The target was DNA polymerase V subunit UmuD from Chryseobacterium: MEDGNLEIFKLDSAGSLILKPLNESLKAGGYGSFPSAALDFPDDSIDFLKLLVKDPITTFPGRISGDSLKDIGVLDGDWCLIQKGIEAKPNDIVAAIIENQFFIKRFKPKYDDNNKLQELKLNSENPDFSNFDINDETEFFLWGVVTWTFRNWRKL

The starting binder was this nanobody, numbered sequentially along its chain: QVQLVETGGGLVQPGGSLKLSCAASGSISSFLSVGWYRQAPGKQRELVATMYRTYSTTSEDSVKGRFTISRDNAKNTVYLQMNSLKPEDTAVYYCNAGKRFGSSGDYWGQGTQVTVSS

Every structure and outcome here was a computational prediction, and none came from an assay.

The first candidate was Y55M/S103R, and its predicted grip on the target was looser than before. The binder's Y55, in CDR2, had rested against the target's F107 and L142 and hydrogen-bonded to its Y111. In CDR3, S103 had hydrogen-bonded to the target's D112 and N114. The variant could not be placed reliably, and either the missing ring or the bulky arginine might have been responsible.

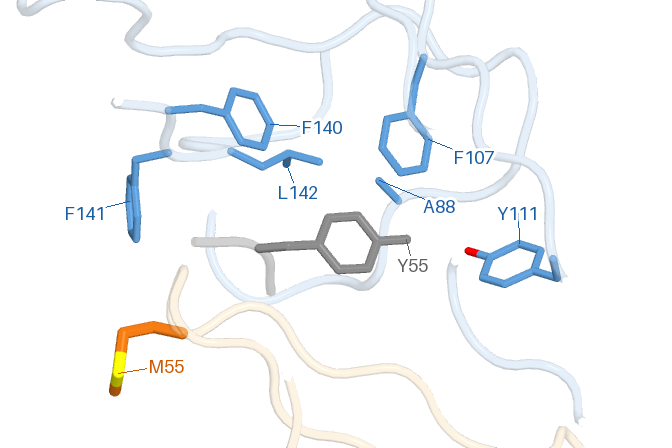
Y55M laid onto the earlier pose, with the old side chain gray, the new one orange, and target residues including F107, Y111 and L142 blue. Only one of the repeated predictions is pictured each time, with dashes for its possible hydrogen bonds; the text follows the consensus of the predictions, so the two can differ.

Next came Y55I/N96H, which was computed to be unfavorable for binding. Isoleucine kept position 55 hydrophobic but offered neither ring nor hydroxyl, while histidine replaced a CDR3 asparagine that had hydrogen-bonded to the target's K116. No trustworthy complex emerged, and the effects of the two swaps could not be separated.

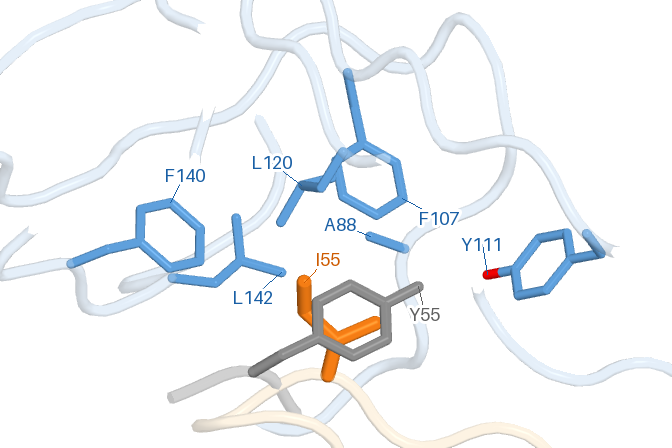
Y55I beside the target's F107, Y111, F140 and L142.

Following S59A/G102P, predicted binding to the target was reduced. The binder's S59, in CDR2, had only grazed the target's E87, but G102, in CDR3, had paired its backbone with that of the target's L117. Proline has no amide hydrogen to donate and restricts the backbone, which made it the likelier culprit, although the new binding geometry was uncertain.

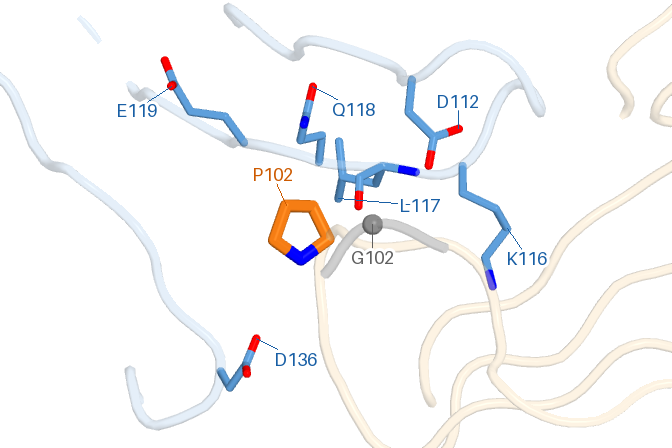
G102P laid onto the earlier pose, near the target's K116, L117 and Q118.

Then G102K was tried alone. All told, this variant was expected to bind more weakly than the starting design, which remained the best design so far. Lysine could in principle have kept the backbone bond to the target's L117, yet no convincing fit was found. Perhaps the loop had no room for a long side chain, or needed a bend that comes easily only to glycine.

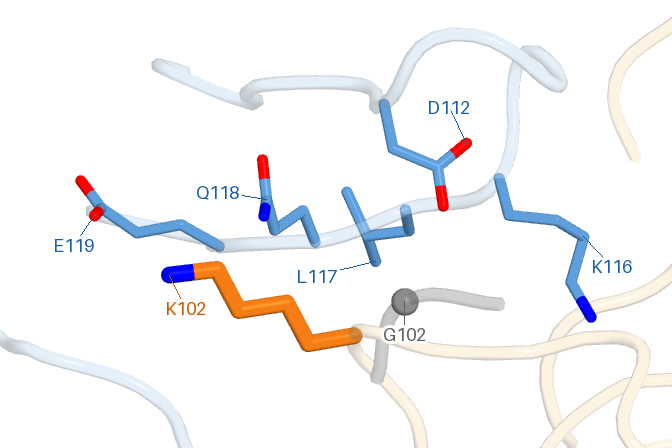
G102K laid onto the earlier pose, near the target's D112, K116 and L117.

The modelled effect of F101M on affinity was beneficial, and the swap was carried forward. In CDR3, the phenylalanine had lain against the target's L117, Q118, L120, I134 and N135. Methionine lay along L117, Q118 and E119, keeping the hydrogen bond from its backbone to the target's D136.

The neighbors shifted too. The binder's Y52 traded its hydrogen bond to the target's L117 backbone for one to D136. The binder's L32 came against that same aspartate, and its R53 bonded to the target's N135 backbone. A flexible hydrophobic chain may have let the nanobody settle closer to this target loop than a rigid ring had allowed.

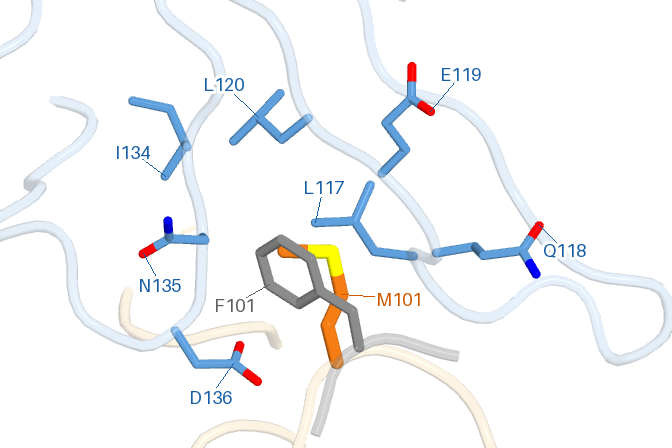
F101M among the target's L117, Q118, E119, L120 and D136.

With T50R/S103Q in place, predicted binding was far weaker than for the best design so far. The binder's T50, in CDR2, had just brushed the target's N115 and K116, and its S103 had bonded to the target's D112 and N114. The variant had no dependable placement. Both swaps added bulk beside the same target loop, and arginine may also have been repelled by K116.

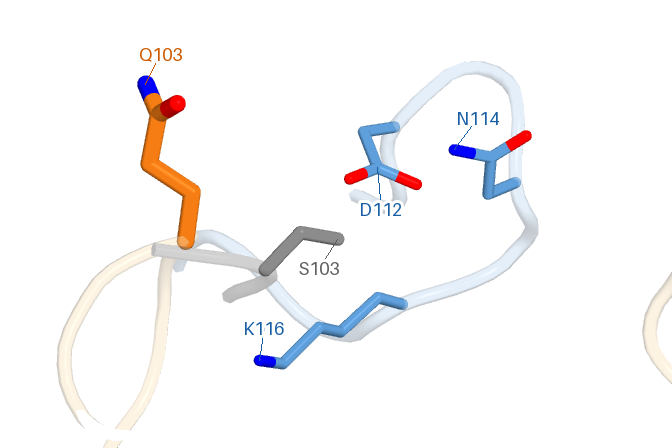
S103Q beside the target's D112, N114 and K116.

The R53L variant's computed grip on the target was far looser than before. This CDR2 arginine had hydrogen-bonded to the target's backbone at N135, D136 and T138 while leaning on D136 and F140. The new complex was too uncertain to read, but a leucine side chain cannot donate hydrogen bonds, so it probably left that stretch of backbone without a partner.

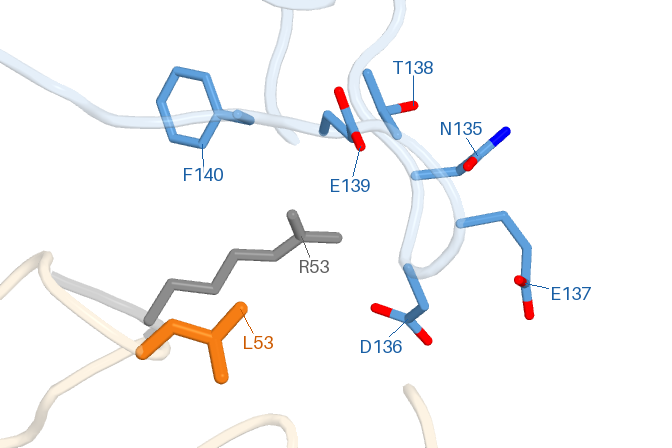
R53L laid onto the earlier pose, facing the target's N135, D136, T138 and F140.

G102M was predicted to be strongly unfavorable for binding. The glycine's backbone had been bonding to the target's K116 and L117, and with methionine there was no reliable arrangement to inspect. Since a charged chain and a hydrophobic one had both fared poorly here, the problem seemed to be space or backbone shape.

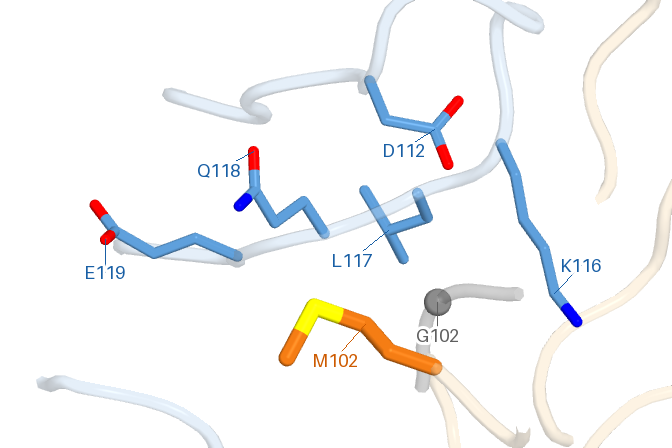
G102M beside the target's K116, L117 and Q118.

Following Y55F/T57S, modelled binding was essentially unaltered, and the pair was not kept. The binder's F55 lost the hydrogen bond to the target's Y111 but stayed against F107, L117 and L142 and reached L120 and F140. Position 57, also in CDR2, shifted its contact from the target's E87 to Y111, and the binder's S103 lost its hydrogen bonds. This suggested that the ring at 55 mattered more than the hydroxyl, though the swaps might have offset each other.

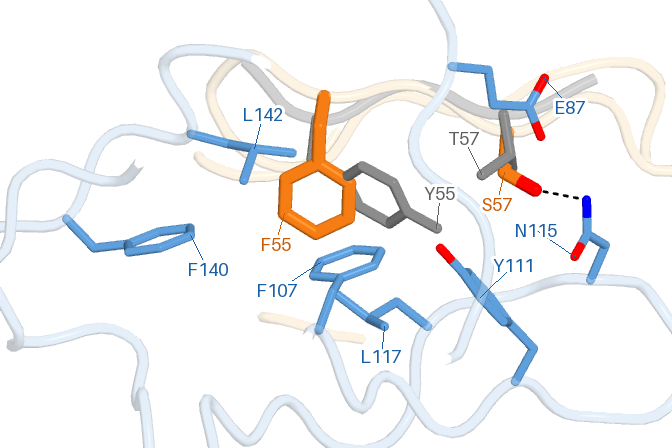
Y55F/T57S with the target's E87, F107, Y111, L117 and L142.

All told, the S33Y variant was predicted to bind more weakly. The CDR1 serine had hydrogen-bonded to the target's K116, whereas tyrosine merely pressed against it. The binder's N96 also lost its bond to that lysine, and its S103 let go of the target's D112. The large ring seemed to have disturbed a polar network without offering much in return.

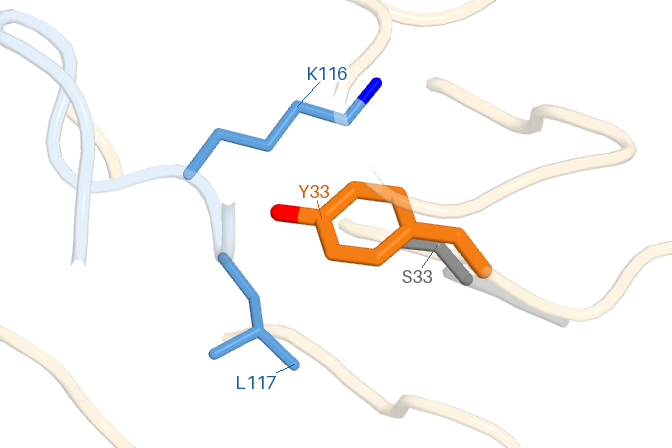
S33Y next to the target's K116 and L117.

For S56A, no real effect on affinity was expected, and the swap was not retained. Serine and alanine alike, at this CDR2 position, scarcely reached the target's E87. The binder's S103 lost some hydrogen bonding to the target's D112 and N114, a hint that those bonds contributed little.

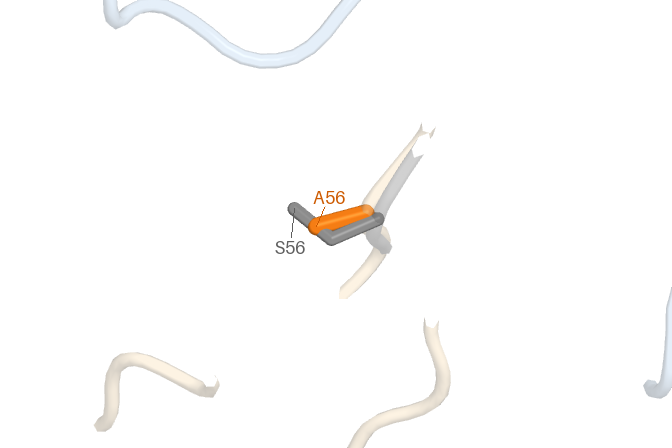
S56A, with no target residue close enough to be drawn.

With Y55M/S103Q in place, computed binding was far weaker than for the best design so far. The swaps removed the ring that had sat against the target's A88, F107, L117 and L142, and lengthened the small polar residue beside its D112 and N114. No credible binding mode appeared. Each swap had featured in an earlier losing pair, but neither was tested alone.

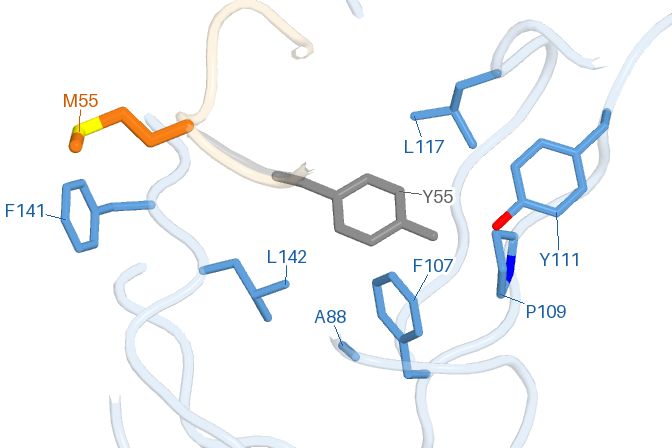
Y55M laid onto the earlier pose, among the target's A88, F107, Y111, L117 and L142.

The Y55L variant's predicted grip on the target was far looser than before. Here position 55 was changed by itself, and the nanobody could no longer be positioned with confidence. Leucine is hydrophobic, but shorter than tyrosine and branched. Taken with the tolerated phenylalanine, this implied that the target's patch around F107, L117 and L142 needed a broad, flat aromatic surface.

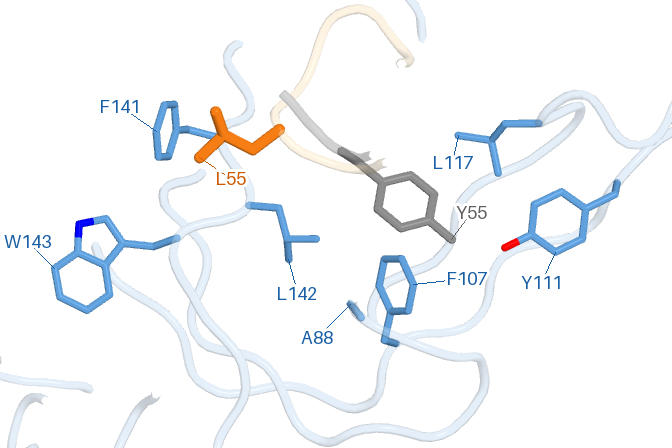
Y55L laid onto the earlier pose, near the target's F107, Y111, L117 and L142.

L32P was modelled as unfavorable for binding. The CDR1 leucine had rested on the target's D136, which proline hardly reached. The binder's S33 and N96 lost their bonds to the target's K116, and new contacts from the binder's Y52, S59 and M101 evidently did not compensate. Proline may have reshaped CDR1 as well as shortening the side chain.

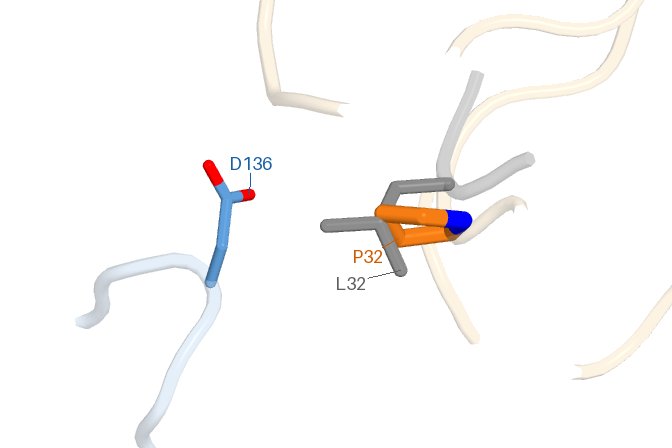
L32P beside the target's D136.

Following R53K/T58I, predicted binding was enhanced, and both CDR2 swaps joined F101M in the best design so far. Lysine kept arginine's hydrogen bonds to the target's backbone at N135, D136 and T138, along with its packing. Isoleucine gave up threonine's side-chain bond to the target's E87 but kept the backbone one.

Meanwhile, the binder's Y52 gained contact with the target's L120 and bonds to its N135 and D136 backbone. The binder's S33 and N96 released the target's K116, and its Y55 left the target's A88. A closer fit around D136 may have outweighed those losses, but neither swap could be credited alone.

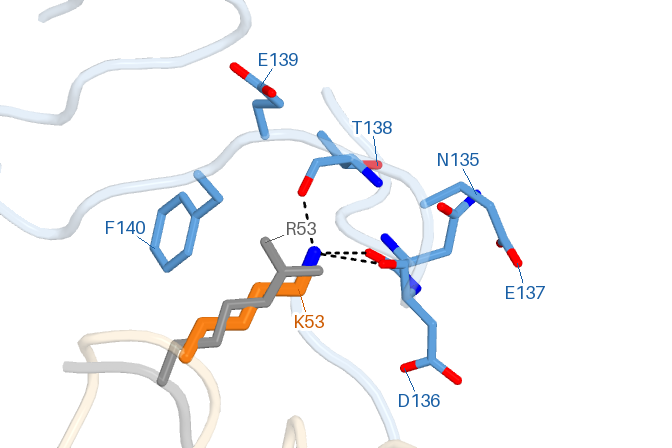
R53K facing the target's N135, D136, T138 and F140.

All told, the T57R variant was predicted to bind more strongly, and the swap was kept. Threonine had simply touched the target's E87. Arginine preserved that contact, lay against the target's Y111, and hydrogen-bonded to Y111 and to both the side chain and backbone of N115. The binder's S59 backbone also bonded to that asparagine, while its Y55 lost packing against the target's Y111 but kept the hydrogen bond. Arginine's length and its hydrogen-bond donors apparently bridged a gap that threonine could not.

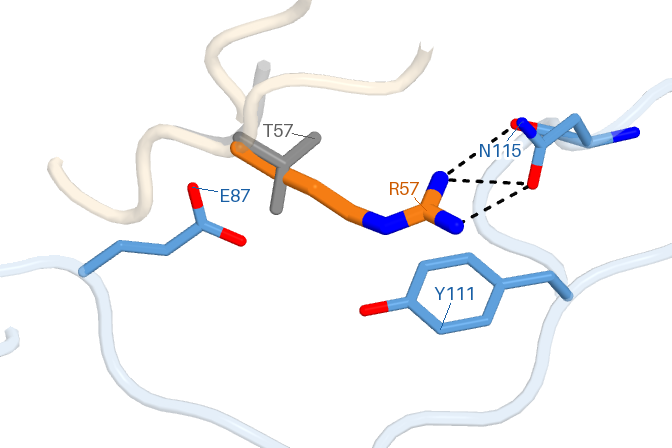
T57R with the target's E87, Y111 and N115.

The best design overall carried R53K/T57R/T58I/F101M, had a confidently modelled interface, and was predicted to bind far better than the start: QVQLVETGGGLVQPGGSLKLSCAASGSISSFLSVGWYRQAPGKQRELVATMYKTYSRISEDSVKGRFTISRDNAKNTVYLQMNSLKPEDTAVYYCNAGKRMGSSGDYWGQGTQVTVSS

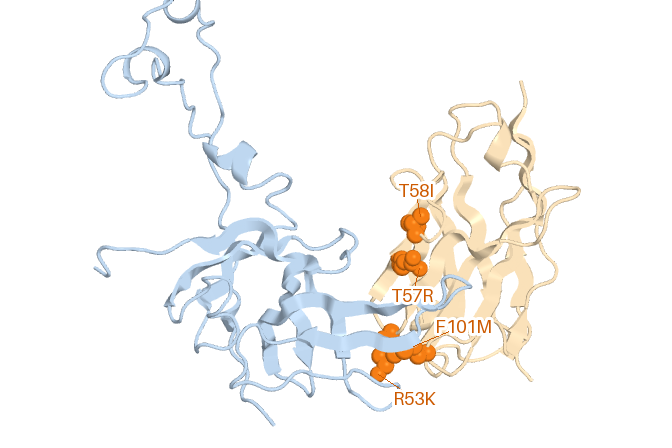
The final complex, with the target pale blue, the binder pale orange, and the side chains that differ from the start as orange spheres.

So what did this target want from a binder? The predictions favored an interface carried mostly by CDR2. That meant an aromatic ring at 55 for the target's F107, L117 and L142, and a long, positively charged donor at 53 for the target's backbone from N135 to T138, supported by the binder's Y52. It also meant arginine at 57 to reach the target's Y111 and N115, while position 58 could hold the target's E87 through its backbone alone. In CDR3, the predictions favored flexible methionine over phenylalanine at 101, with glycine beside it at 102.

They argued against aliphatic replacements at 55, leucine at 53, long side chains at 102, a bulky ring at 33 and proline at 32. Larger residues at 103 also looked unpromising, though they were only ever tried alongside another swap.